The target is a glutaredoxin domain-containing protein from the fungal family Mortierellaceae, and the sequence used here may be only one domain of it. The site brings together strands, a neighbouring helix and loops that include the N-terminal segment. The binder is a nanobody (VHH) of 119 residues, numbered sequentially along its chain rather than by an antibody scheme.

Target sequence: MIDTNRIMVFSKTYCPYSAGAKKLLKSYTNDFKVLEVDLEEDGDNIKKVLTRITNGHSTYPSIFFNGESIGGKDKLQAMEDRAELKSRLESLGVSMVQ

Starting nanobody: QVKLEESGGGLVQAGRSLRLSCAASEHMLSIYSLGWFRQAPGKERESVAVIGWFFGDTSYADSVKGRFTISRDNAKKTLYLQMNSLKPEDTAVYYCAARLFGIPRFDSWGQGTQVTVSS

Backbone model:
Amino acid sequence: MIDTNRIMVFSKTYCPYSAGAKKLLKSYTNDFKVLEVDLEEDGDNIKKVLTRITNGHSTYPSIFFNGESIGGKDKLQAMEDRAELKSRLESLGVSMVQ
Amino acid sequence: QVKLEESGGGLVQAGRSLRLSCAASEHMLSIYSLGWFRQAPGKERESVAVIGWFFGDTSYADSVKGRFTISRDNAKKTLYLQMNSLKPEDTAVYYCAARLFGIPRFDSWGQGTQVTVSS
């Protein structure tokens, strides 16, 4: 079975939480897609869509694993703090860095 | 749920081309990815091509790489499959399918359109 990429990060270029999330993910994998919403002409509409599909998560970053919202930087960091992030990323089938 | 409707199937000679279309309902904003699947008689349904809705990233089955191209037009809410260099083994019912955010599988399906490739 074929599939598309499994990690999506909706981000703002100037947001320190967004930068932190990308840095943390990059320590484990380069296999993720980033949309810098502040650079998009349609950024306000993207925010409305993200808020709706996450049932209220309207801040950045907004992170999805295999199409499911995991929330933002605090949730990602909590996985790291519990030593669960690496195994969770491996379960997605993404290419891991060493 | 997304309502999906395929069109463009038919009878075509081997070596020729065919373009399938899939019209999607107005619920496009929740779509994670779209795909084309096919099922030949007596065989299981198989994935042919998938495209991510937001980023446009694509993946293809090995059997169709270089011959088939999946694309989308978000403004028209339409998915396409351009099928070039068709072979008799491409004969199948082709289905359009959608996967929504929060759902781990394709769960919205069209009715299917028959493609028959004669030698």

All structures and binding effects described here are computed predictions, not laboratory measurements. Each variant carries one or more replacements in the nanobody and is compared with the template, the best design up to that point.

The first variant, S33L, changes a CDR1 serine that only grazes target T4. The replacement is predicted to strengthen binding, and it enters the template. Leucine rests against T4, and binder F54 gains contact with target M8. The larger nonpolar side chain probably fills space that serine leaves open.

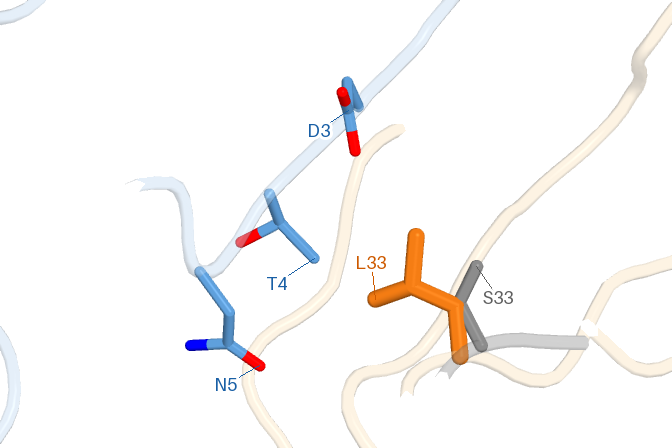
S33L beside target D3, T4 and N5, with the old side chain in gray, the new one in orange and the target's residues in blue. Each close-up shows one of several predicted models, with close polar atoms joined by dashes; the description keeps to bonds found in a majority of the models.

Y32W alters the adjacent CDR1 tyrosine, which lies against target N5, M8, N66 and G67 and hydrogen-bonds to the backbone of N5 and G67. This variant is predicted to diminish binding and is set aside. Tryptophan keeps contact with M8, N66 and G67 and reaches target F64, but the hydrogen bonds disappear and binder F101 loses touch with M8. The larger ring may crowd a space shared with F101.

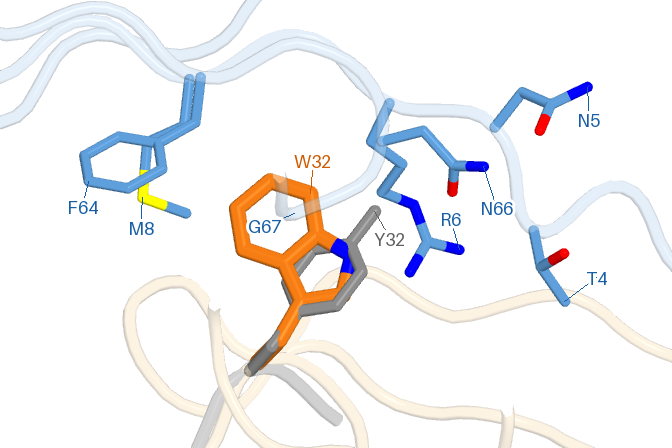
Y32W among target T4, N5, R6, M8, F64, N66 and G67.

In L33D, aspartate takes the place of the leucine resting on target T4. Binding is predicted to weaken greatly, and the template keeps its leucine. No reliable bound arrangement emerges, so new contacts cannot be described. A carboxylate here would be partly buried and close to target D3, both plausible costs.

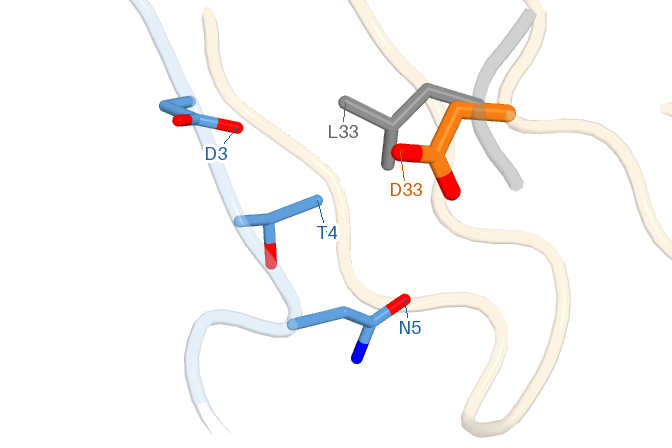
L33D near target D3, T4 and N5, with the variant laid onto the earlier design's pose.

S30G removes a CDR1 hydroxyl that hydrogen-bonds to R52 on the target helix. Predicted binding is essentially unchanged, and serine stays. Glycine gives up the bond and merely brushes target I53, which suggests that this serine's hydrogen bond contributes little.

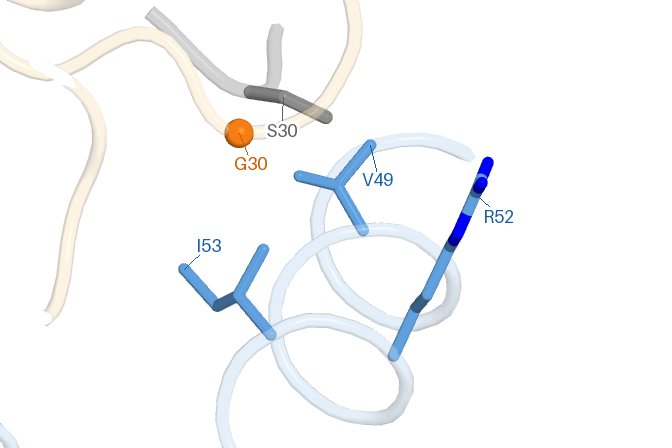
S30G beside target V49, R52 and I53.

The next variant combines G52A in CDR2 with F101L in CDR3. Binder G52 lightly touches target T4 and N5, while F101 sits against target M8, I53, F64 and G67. The pair is predicted to diminish binding sharply and is discarded. The complex cannot be modelled with confidence. Leucine may underfill the hydrophobic patch, or the added methyl group may lack room, but the two effects cannot be separated.

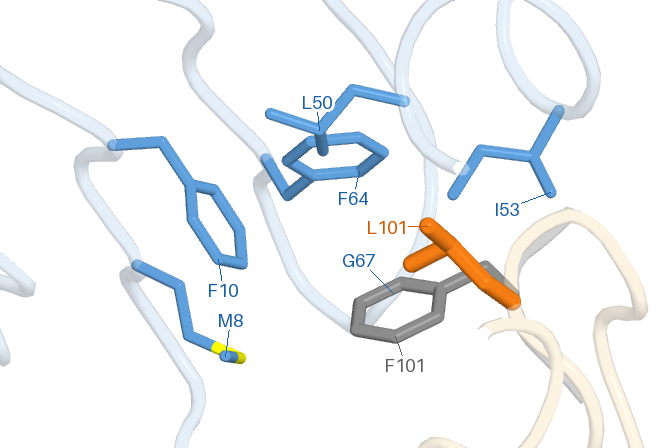
F101L among target M8, F10, L50, I53, F64 and G67, with the variant laid onto the earlier design's pose.

F55T and R99P also come together. In CDR2, F55 covers target M8 and the strand from K33 to L35; in CDR3, R99 forms hydrogen bonds with target N66, including its backbone. This combination is predicted to weaken binding severely, and neither replacement is kept. No dependable pose is found. Threonine offers much less nonpolar surface, while proline lacks arginine's donors and constrains the loop, so either could be responsible.

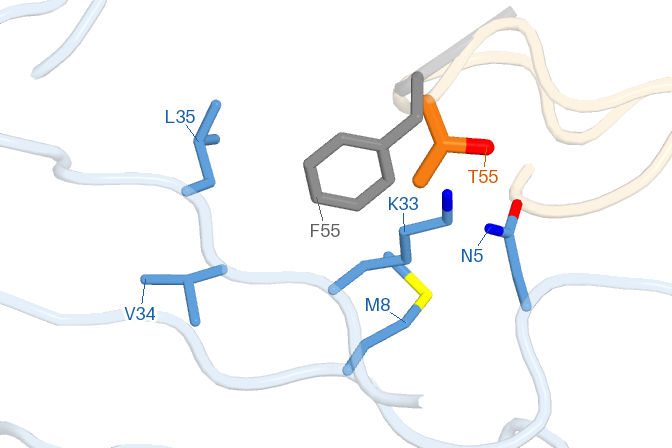
F55T near target N5, M8, K33, V34 and L35, with the variant laid onto the earlier design's pose.

Another variant pairs Y32W with F54M, replacing both the tyrosine between target N5, M8, N66 and G67 and a CDR2 phenylalanine that contacts target M8, F10, L35 and I46. It is predicted to diminish binding, leaving the template as it is. Tryptophan meets target R6, M8, N66 and G67, and binder F101 again loses M8. Methionine retains only M8 and F10. Because Y32W is unfavourable alone, the effect of methionine's reduced coverage remains uncertain.

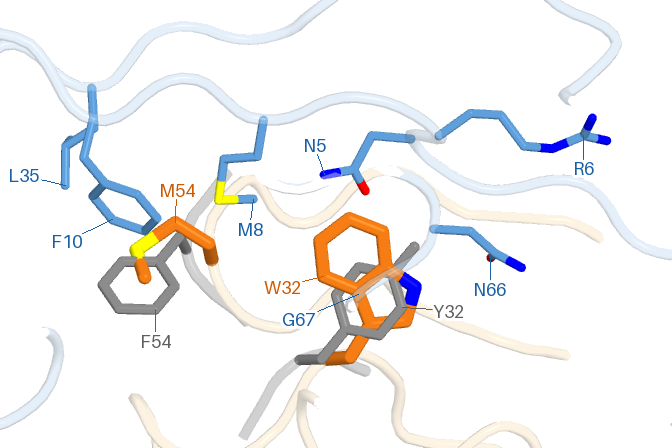
Y32W and F54M with target N5, R6, M8, F10, L35, N66 and G67.

S30E with F54Y changes the serine bonded to target R52 and the phenylalanine lying on target M8, F10, L35 and I46. Together they are predicted to boost binding, and both join the template. Glutamate forms a salt bridge with R52, tyrosine preserves the ring's contacts, and binder F101 now reaches target F10. Charge pairing beside a well-covered hydrophobic patch is a reasonable explanation, although neither replacement can be credited individually.

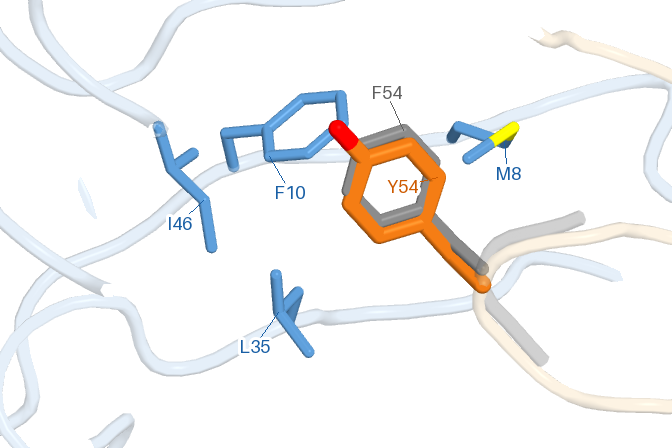
F54Y against target M8, F10, L35 and I46.

Y54D then exchanges that tyrosine, still on target M8, F10, L35 and I46, for aspartate. The change is predicted to weaken binding drastically and is not retained. The variant has no trustworthy placement on the target. A short, charged side chain is presumably unable to cover these nonpolar residues and costly to strip of water.

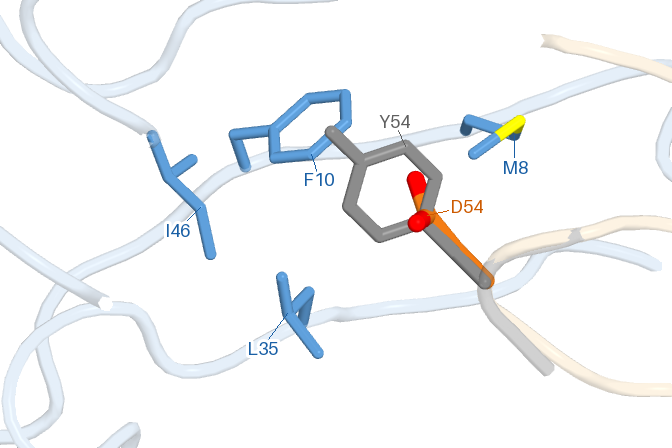
Y54D near target M8, F10, L35 and I46, with the variant laid onto the earlier design's pose.

F55W and G102K replace the phenylalanine over target M8, K33, V34 and L35 and a CDR3 glycine whose backbone hydrogen-bonds to that of target G67. The variant is predicted to diminish binding substantially, so both original residues remain. Tryptophan holds M8 and K33 but loses V34 and L35. Lysine keeps the backbone bond and touches target I53, while binder Y32 loses its bond to G67. Extra bulk at either position could disturb the fit.

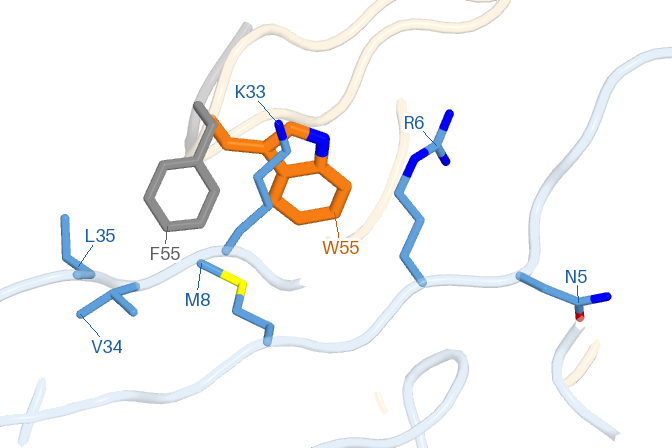
F55W beside target N5, R6, M8, K33, V34 and L35.

Y32S puts a small polar residue in place of the tyrosine that contacts target N5, M8, N66 and G67. It is predicted to weaken binding markedly and is dropped. Serine scarcely reaches N5. Despite some new contacts elsewhere, binder Y54 loses target F10 and I46, and binder R99 loses its bond to the N66 backbone. The ring thus seems to help seat the other loops as well as making contacts of its own.

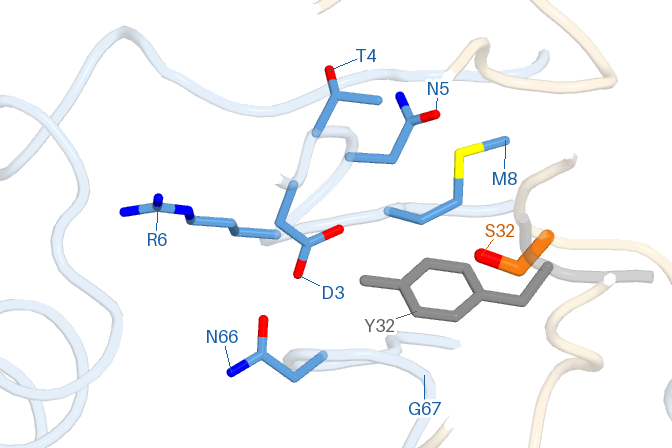
Y32S among target D3, T4, N5, R6, M8, N66 and G67.

E30Q and Y32L together alter the glutamate paired with target R52 and the same tyrosine over target N5, M8, N66 and G67. Binding is predicted to diminish steeply, and the template stands. Glutamine retains a neutral hydrogen bond to R52, and leucine only skims N5, M8 and G67. Poor filling at position 32 would agree with the serine result, but loss of the salt bridge may also contribute.

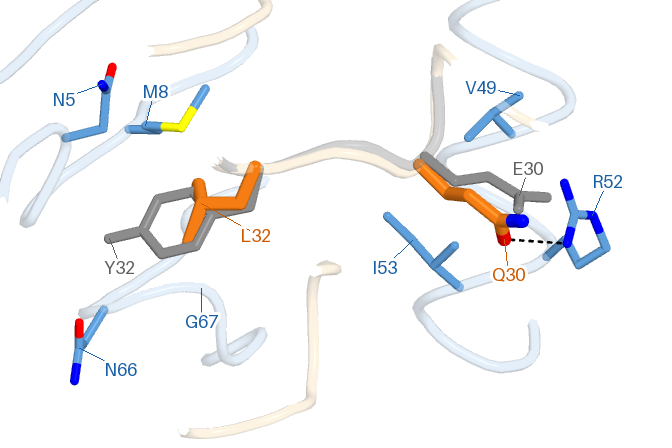
Y32L and E30Q with target N5, M8, V49, R52, I53, N66 and G67.

R99T shortens the CDR3 arginine that hydrogen-bonds to target N66. On its own, this replacement is predicted to weaken binding greatly, so arginine is retained. Threonine makes no persistent contact with the target. Binder Y32 also loses its bond to target G67, and binder L33 and S47 lose contact with target T4 and I2, respectively. Arginine's reach and donor groups probably anchor this part of the interface.

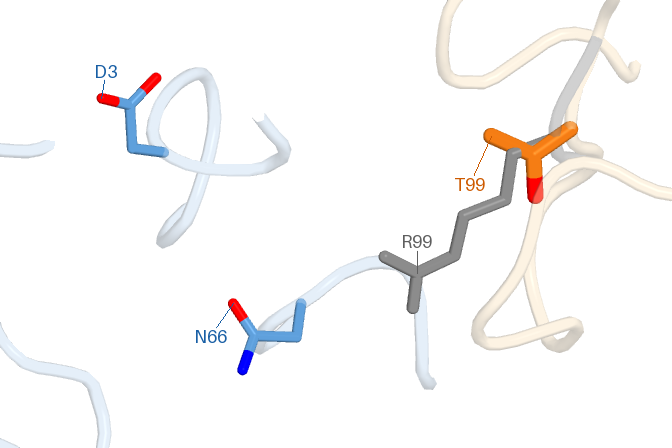
R99T near target D3 and N66.

Y32F removes only the hydroxyl from the tyrosine that lies on target N5, M8, N66 and G67 and bonds to the backbone of N5 and G67. The replacement is predicted to boost binding and becomes part of the template. Phenylalanine contacts target R6, M8, N66 and G67 without those hydrogen bonds. Binder L33 and D57 also engage R6, the latter with a backbone hydrogen bond, while D57 gives up a salt bridge with target K33. A ring of this size appears to matter more than its hydroxyl, whose removal may let the target's N-terminal loop settle more favourably.

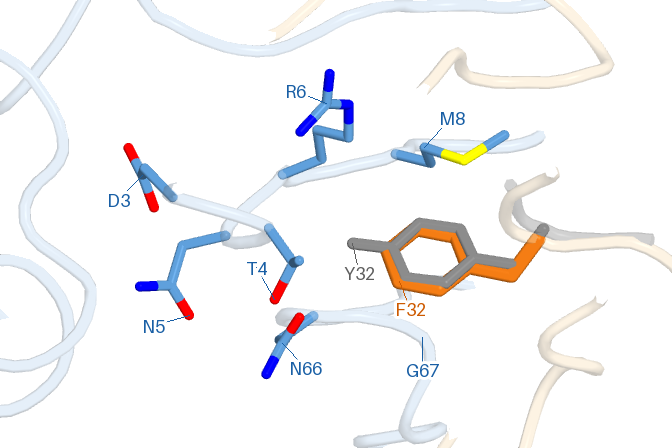
Y32F among target D3, T4, N5, R6, M8, N66 and G67.

G102P replaces the glycine joined backbone to backbone with target G67. It is predicted to diminish binding strongly and is not adopted. Proline makes only glancing contact with target I53 and G67, the hydrogen bond is gone, and binder F32, L33 and D57 lose interactions with target R6. Proline has no amide hydrogen and restricts the backbone, and either property could spoil the pairing.

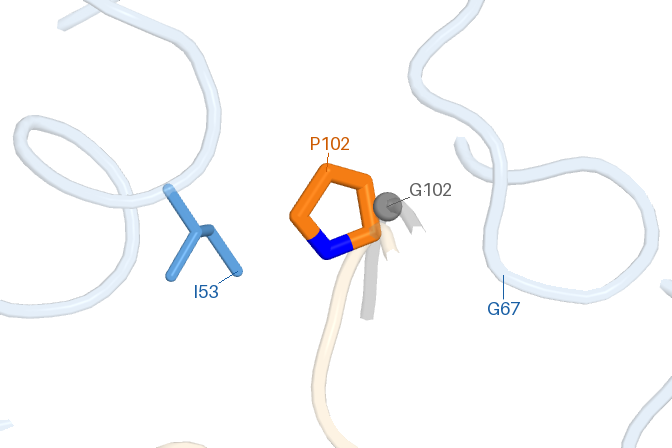
G102P beside target I53 and G67.

E30T substitutes threonine for the glutamate that forms a salt bridge with target R52. The variant is predicted to weaken binding considerably, and glutamate stays. The nanobody shifts on the target: threonine lies against target V49 and L50, binder L29 leaves target N45 and V49 for E40, and binder F32 trades target R6 for T4. Since serine and glycine behave alike in an earlier template without any salt bridge, its loss may be only part of the reason. The branched side chain may also favour a poorer arrangement.

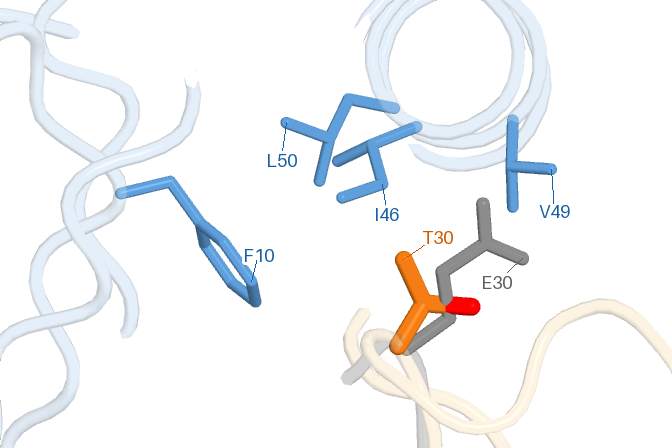
E30T near target F10, I46, V49 and L50, with the old binder laid onto the new pose.

The best design overall is the Y32F variant, which carries S30E, Y32F, S33L and F54Y. It is predicted to bind far more strongly than the starting nanobody, and its interface is modelled with confidence.

Final nanobody: QVKLEESGGGLVQAGRSLRLSCAASEHMLEIFLLGWFRQAPGKERESVAVIGWYFGDTSYADSVKGRFTISRDNAKKTLYLQMNSLKPEDTAVYYCAARLFGIPRFDSWGQGTQVTVSS

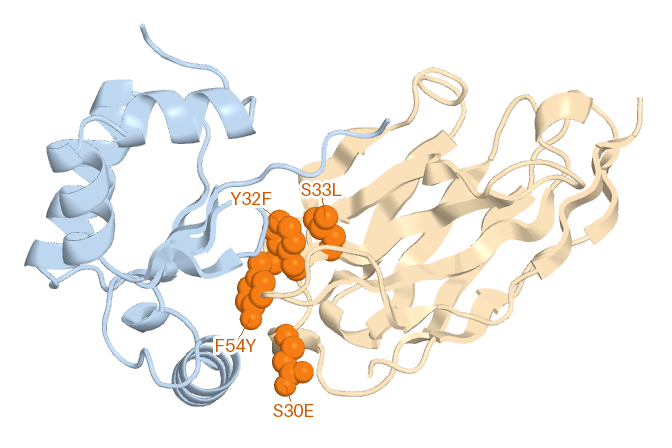
The whole final complex, with the target in pale blue, the binder in pale orange and the side chains that differ from the start as orange spheres.

Against this target, the predictions favour a cluster of aromatic rings around target M8. Binder position 32 does best with phenylalanine, ahead of tyrosine, whereas tryptophan appears too large and serine too small. Tyrosine or phenylalanine at binder position 54 covers target F10 and L35. Binder F55, over target K33 to L35, and F101, against target I53 and F64, complete the cluster, although both are replaced only alongside other changes.

Around this core, the predictions favour leucine at binder position 33 against target T4 and R6, glutamate at 30 facing target R52, arginine at 99 reaching target N66, and glycine at 102 pairing with the backbone of target G67. They argue against aspartate at binder positions 33 and 54, threonine at 30 and 99, and proline at 102.